A histidine sits in a loop of the target, a PTS EIIA type-2 domain-containing protein from Bacillales, with a nearby tyrosine and a stretch of helix helping to frame the binding site. The binder is a helical miniprotein of 64 residues. Every structure here comes from a model, and every effect on binding is computed from those structures, not measured.

Target sequence: MRFLDTSLISLDVEAKDAQEAIRAAGQLLVEIGAAEDSYVEAMLTAFQEQGPYIVVAPHIAIPHAKAESGVHEASVSFVRLKQPVAFGHPENDPVELVFALGSSSSSEHIDLLRRLTTLLNEPTNIEALKAARTPEDIEGLIESSIIEQGE

Starting binder: MREREREREEREELREQLKYIIARLLRISGGSSKAKAWLKRFLRFTLEDVGVEDDVDDILELFQ

Each trial alters the binder and is compared with the baseline, the best design so far.

## Trial 1: I28E

Q: Should I28E bind the target worse than the baseline?

A: Yes, it is predicted to bind worse. I28, on the binder's first helix, rests against target A57, L120 and N121, whereas glutamate only grazes them. A charge probably suits this largely nonpolar patch poorly, and new hydrogen bonds elsewhere do not compensate.

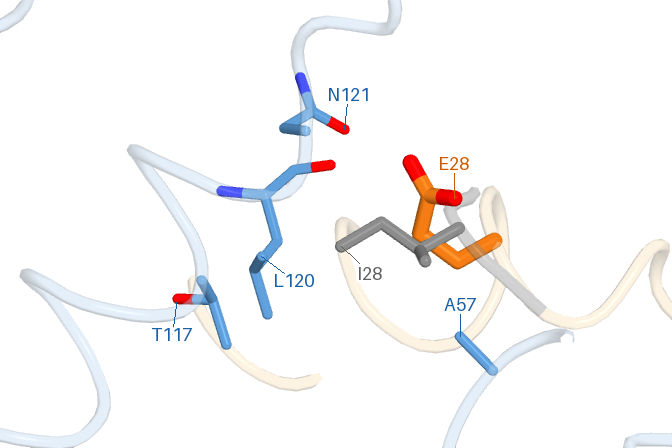
I28E near target A57, L120 and N121, with the old side chain gray, the new one orange and target residues blue. Only one of the repeated predictions is pictured each time, with dashes for its possible hydrogen bonds; only those that persist from model to model count as bonds in the text.

## Trial 2: F45I

Q: What is F45I likely to do to binding?

A: Very little, by prediction. On the binder's second helix, F45 lies against target A46, Q50, Y53 and H64 through K66. Isoleucine keeps only Q50 and Y53, so the ring's wider reach seems dispensable. The baseline stays.

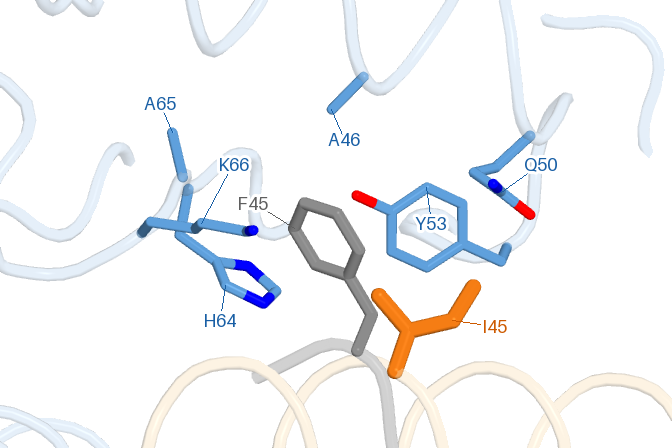
F45I beside target Q50, Y53, H64 and K66.

## Trial 3: F42H+F45Y

Q: Following F42H+F45Y, how does the binder compare with the baseline?

A: It is predicted to bind worse. Binder F42 nestles among target Y53, I54, V56, I62, H64 and L113. Histidine adds a hydrogen bond to the Y53 backbone but loses I54, H64 and L113, while the binder's new Y45 also touches less than F45 did. A smaller, polar ring may fill the hydrophobic pocket poorly, though either change could be responsible.

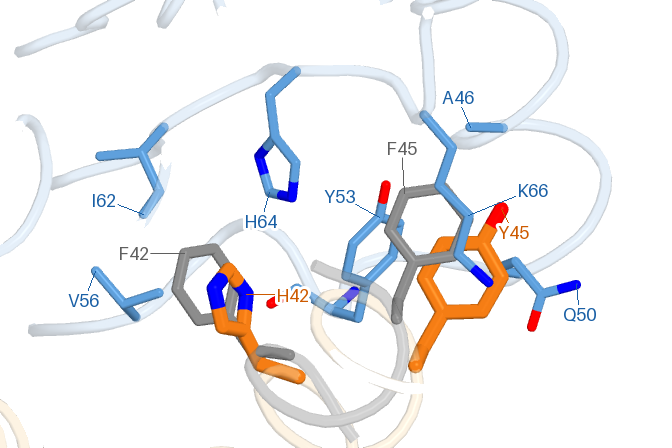
F42H+F45Y among target Y53, V56, I62, H64 and K66.

## Trial 4: I21M+R24Q+S32E

Q: Would I21M+R24Q+S32E be expected to weaken binding?

A: Yes, it is predicted to weaken it. Binder I21 meets target I110, L113 and R114, but methionine retains only L113. Q24 keeps target T117 and loses N121, and E32, in a binder loop, makes no lasting contact. Thinner packing along the target helix is a plausible cause.

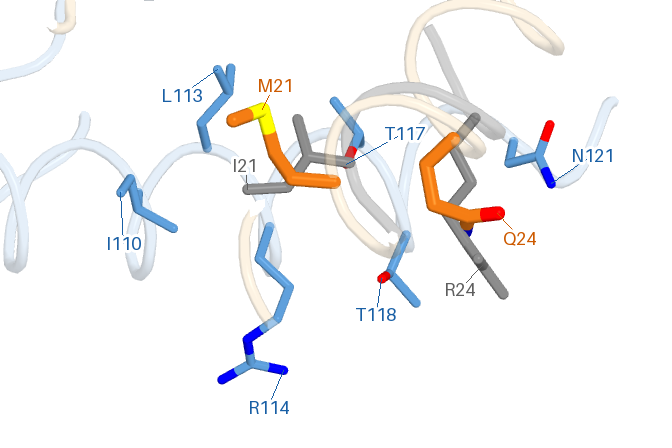
I21M+R24Q facing target I110, L113, R114, T117 and N121.

## Trial 5: I21V

Q: What effect is I21V likely to have?

A: The predicted effect is negligible. Valine gives up target I110 but holds L113 and R114. It branches close to the backbone, as isoleucine does, and that shared shape may be enough. I21 remains in the baseline.

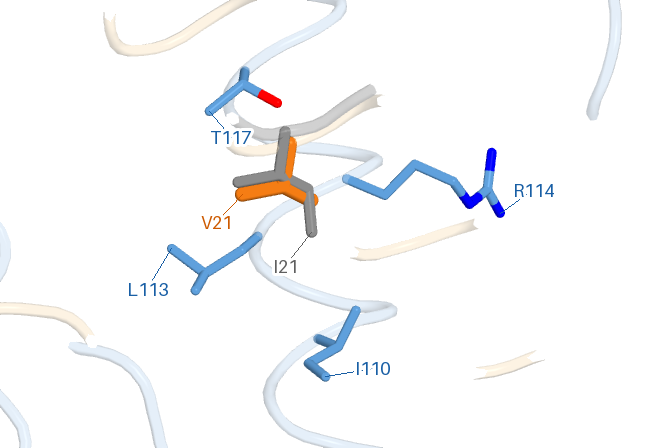
I21V next to target I110, L113 and R114.

## Trial 6: I21V+R24H+F42Y

Q: How does the binder fare after I21V+R24H+F42Y?

A: It is predicted to bind comparably. V21 behaves as before, and H24 adds target T118 to T117 and N121. Y42 keeps all of phenylalanine's partners and hydrogen bonds to the backbone of target I62. The pocket apparently accepts a hydroxyl on a full-sized ring, but the baseline stands.

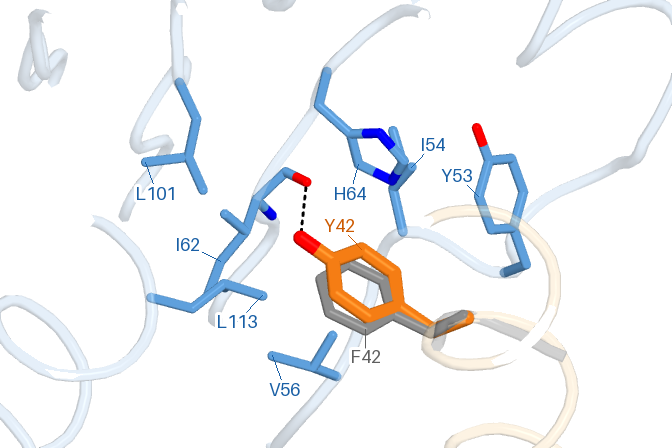
F42Y surrounded by target Y53, I54, V56, I62, H64 and L113.

## Trial 7: I21D+I28Y

Q: Should I21D+I28Y bind less well than the baseline?

A: Yes, far less well by prediction. The model cannot place this binder reliably, so there are no new contacts to read. Aspartate may bury a charge against target L113, and tyrosine may crowd target A57 and L120, but their effects cannot be separated.

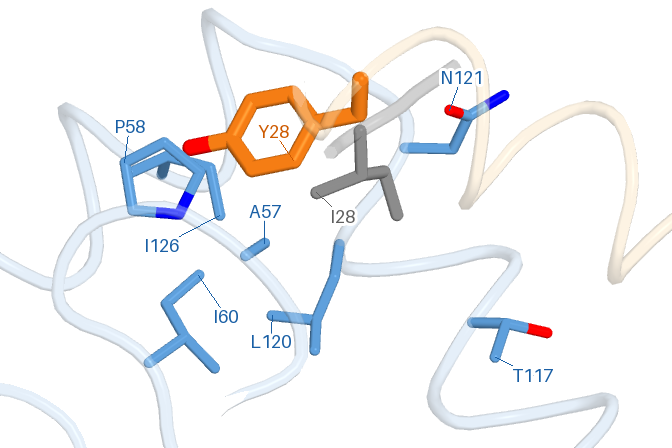
I28Y near target A57, L120 and N121.

## Trial 8: Q17I+F42R

Q: What is Q17I+F42R likely to do?

A: It is expected to diminish binding greatly. Binder Q17 originally touches target I110, and F42 occupies the hydrophobic pocket, but the variant settles into no trustworthy arrangement. Arginine's charge in that pocket is the natural suspect, although Q17I may contribute.

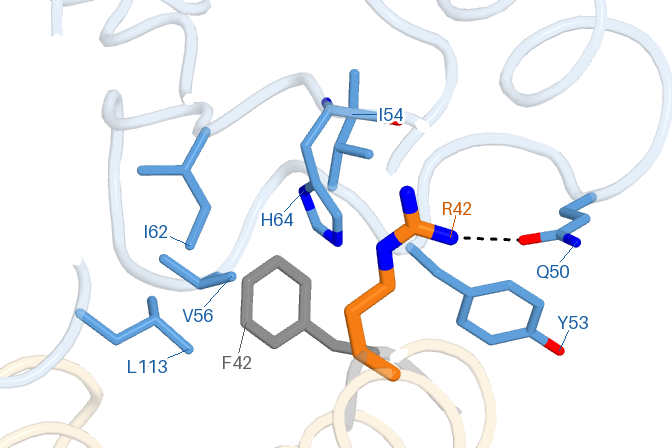
F42R among target Y53, V56, I62, H64 and L113.

## Trial 9: F42K

Q: With F42K alone, how does binding compare?

A: It is predicted to be far worse, and again the binder's placement is uncertain. This time one change suffices. Lysine removes the ring and brings a charge toward target V56, I62 and L113, which would offer little to replace the water it sheds.

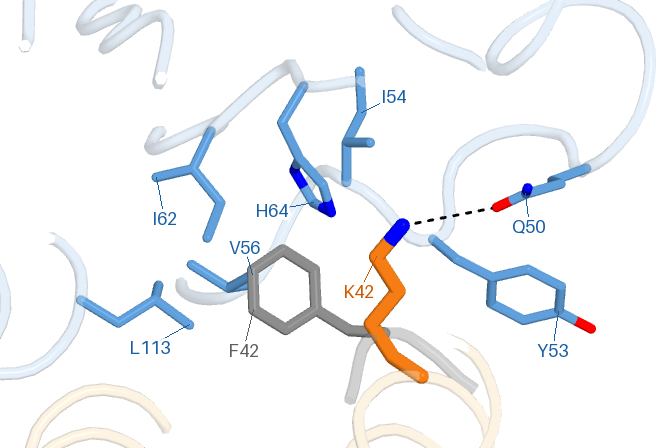
F42K among target Y53, V56, I62, H64 and L113.

## Trial 10: R24Q

Q: Should we expect R24Q to bind worse than the baseline?

A: No, it is expected to bind about the same. Like arginine, glutamine lies against target T117 and N121, and it adds a hydrogen bond to N121. The positive charge seems unnecessary, which points toward I21M or S32E in trial 4. The baseline is unchanged.

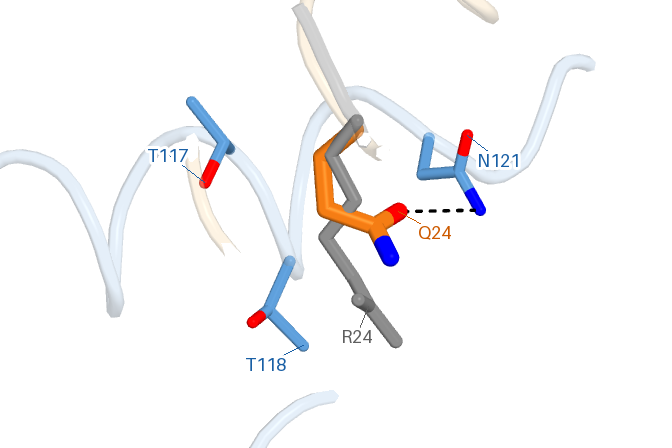
R24Q beside target T117, T118 and N121.

## Trial 11: A35Q

Q: What is A35Q likely to do to binding?

A: It is predicted to enhance it. A35, on the binder's second helix, has no regular partner on the target. The longer glutamine reaches a target loop and hydrogen bonds to N92, an amide pairing that probably explains the gain. A35Q joins the baseline.

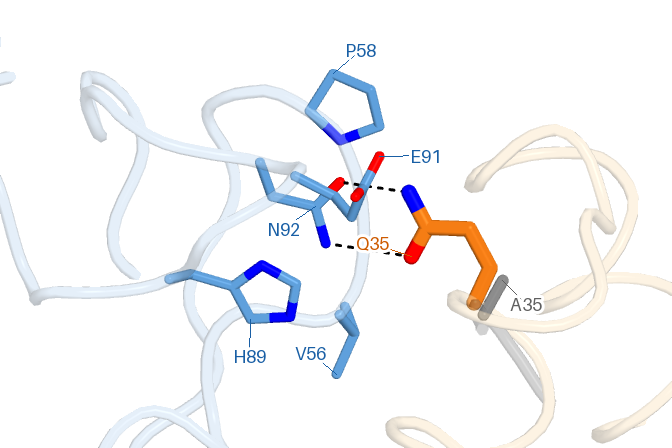
A35Q near target H89, E91 and N92.

## Trial 12: I21Y+L25M+D49H

Q: Following I21Y+L25M+D49H, where does the binder stand?

A: It is predicted to bind far worse. Y21 keeps target L113 and gains T117 but loses I110 and R114. M25 preserves leucine's contacts with target V56 and T117, and H49 meets target H109. Binder Q17, Y20 and S29 all lose contacts, suggesting that added bulk displaces the first helix, though no change is isolated.

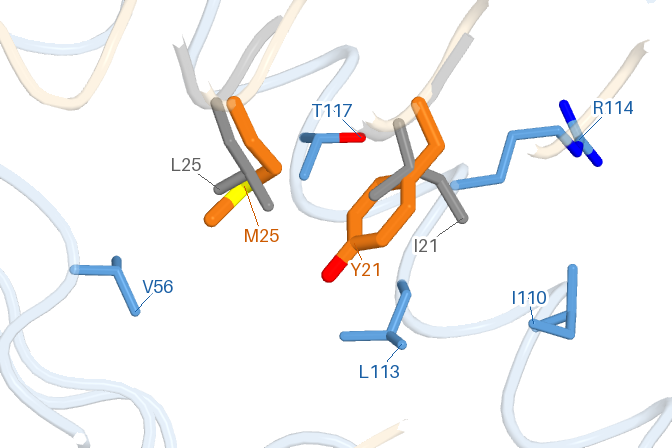
I21Y+L25M against target V56, I110, L113, R114 and T117.

## Trial 13: E48A

Q: Is E48A expected to bind worse than the baseline?

A: No, the prediction is about the same. Binder E48 forms a salt bridge with target K66, and alanine leaves no steady contact. Charge pairs exposed to water often contribute little, which may be the case here. E48 stays.

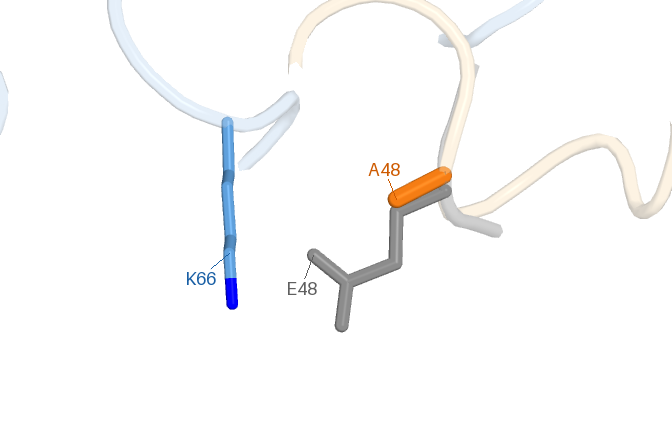
E48A beside target K66.

## Trial 14: L14K+I21L+T46V

Q: What is the likely effect of L14K+I21L+T46V?

A: It is predicted to diminish binding. K14 loses leucine's faint contact with target I110, and L21 trades target I110 and R114 for T117. V46 still touches target H64 and H109 but lacks the hydroxyl with which threonine hydrogen bonds to H64. Any of these losses could matter.

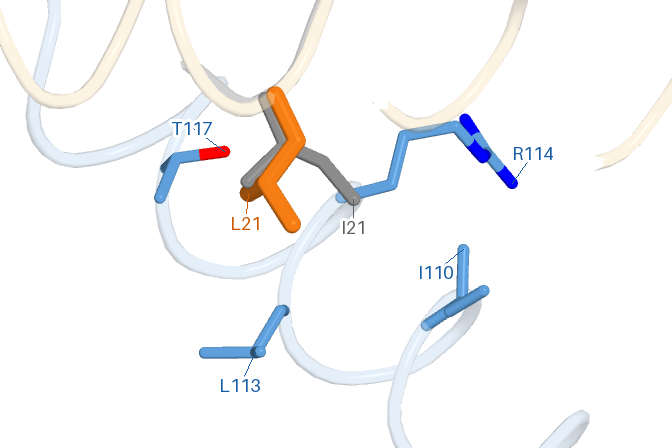
I21L facing target I110, L113, R114 and T117.

## Trial 15: R24I+F45I

Q: After R24I+F45I, how does the binder compare?

A: It is predicted to bind better. I24 keeps target T117 and N121, while I45 again narrows to target Q50 and Y53. Nearby, binder R27 gains a hydrogen bond to N121 and L18 reaches target I110. F45I alone made little difference on the earlier baseline, so compact nonpolar packing at 24 may be helping, but R24I is not tested alone. Both changes are carried forward.

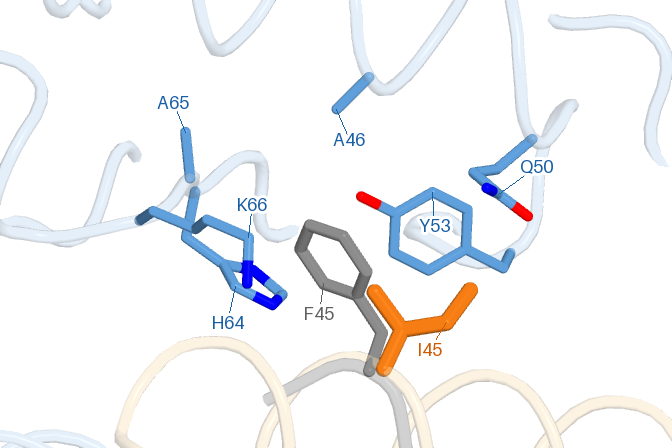
F45I beside target Q50, Y53, H64 and K66.

## Trial 16: F42L+T46D+D49L

Q: Should F42L+T46D+D49L bind worse than the baseline?

A: Yes, worse is the prediction. L42 retains only target Y53 from the pocket. D46 hydrogen bonds to both target H64 and H109, while L49 gives up aspartate's salt bridge with target K66. An underfilled pocket is a reasonable explanation, suggesting that hydrophobicity alone is insufficient, but the other changes may share the cost.

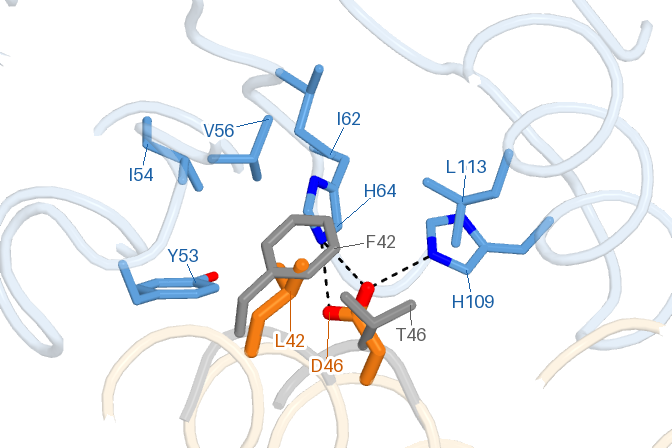
F42L+T46D among target Y53, V56, H64, H109 and L113.

## Trial 17: R41K

Q: What is R41K likely to do?

A: Little is expected to change. Binder R41 lies against target Y53. Lysine does too, while also touching target Q50 and hydrogen bonding to its backbone. Either long, positive side chain seems to serve, and R41 is retained.

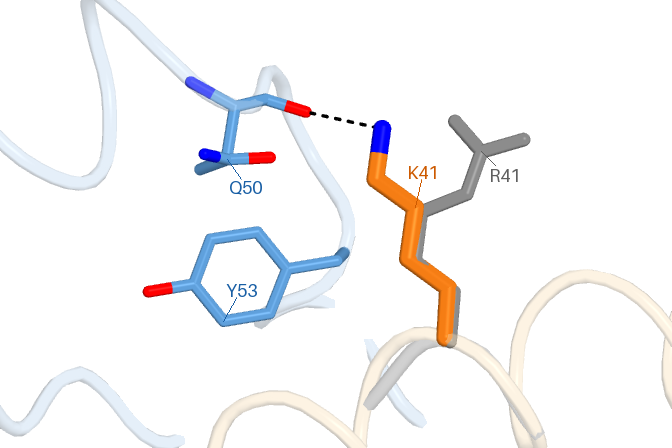
R41K next to target Q50 and Y53.

## Trial 18: L25N

Q: Following L25N, how does binding compare with the baseline?

A: It is predicted to be far worse. Binder L25 bridges target V56 and T117, but asparagine scarcely reaches either. Binder S29 and L39 also lose their hold on target A57 and V56, respectively. A polar amide probably disrupts a nonpolar cluster shared by both binder helices.

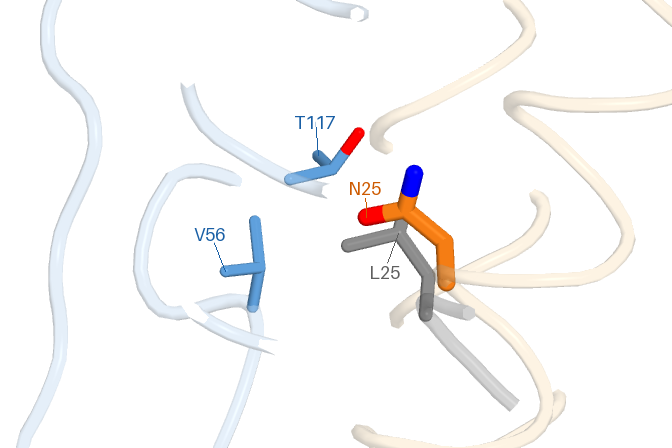
L25N between target V56 and T117.

## Trial 19: E10L+V52L+Q64D

Q: Would you expect E10L+V52L+Q64D to bind worse than the baseline?

A: No, it is predicted to bind better. On the binder's third helix, leucine at 52 rests against target S106, which valine only brushes. Binder positions 10 and 64 make no steady target contact before or after. The longer reach at 52 may help, but the contacts cannot show what the other changes contribute. All three are kept.

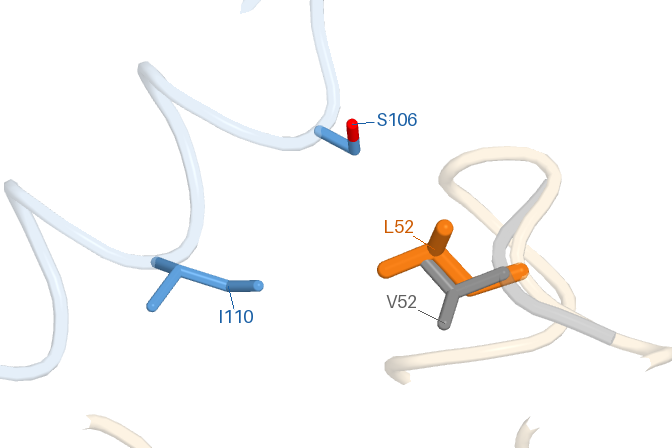
V52L near target S106 and I110.

## The resulting design

The best design carries E10L+R24I+A35Q+F45I+V52L+Q64D. Its interface is modelled with confidence, and it is predicted to bind far better than the starting binder.

Final binder: MRERERERELREELREQLKYIIAILLRISGGSSKQKAWLKRFLRITLEDVGLEDDVDDILELFD

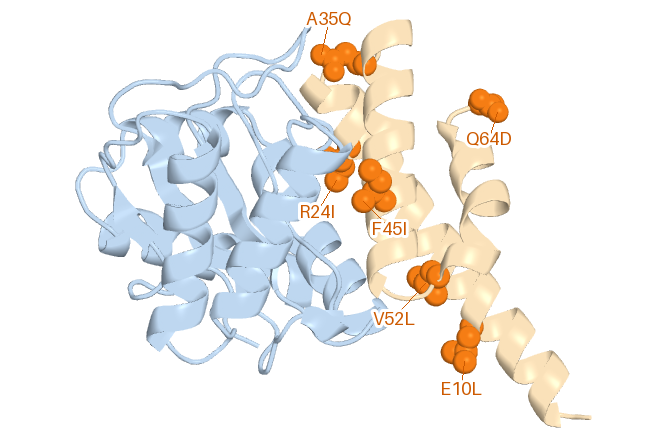
The final complex, with the target pale blue, the binder pale orange and side chains that differ from the start as orange spheres.

## What this target wants

The predictions favor a hydrophobic center built on binder positions 42, 25 and 28. Position 42 suits phenylalanine, or apparently tyrosine, in the pocket formed by target Y53, V56, H64 and L113. Leucine at 25 covers target V56 and T117, and isoleucine at 28 covers A57 and L120. At 21, isoleucine or valine fits against target L113 and R114.

Around that center, the predictions favor glutamine at 35 to reach target N92. Isoleucines at 24 and 45 and leucine at 52 also belong to improved designs, though only in combinations. Binder T46 hydrogen bonds to target H64 and W38 lies against target P52, Y53, H89 and P90, but neither is tested alone. Positions 41, 45 and 48 appear forgiving.

The clearest things to avoid are a positive charge at 42, a negative charge at 28 and a small polar side chain at 25. Larger, differently shaped or charged residues at 21 also deserve caution, since every combination containing one is predicted to bind worse.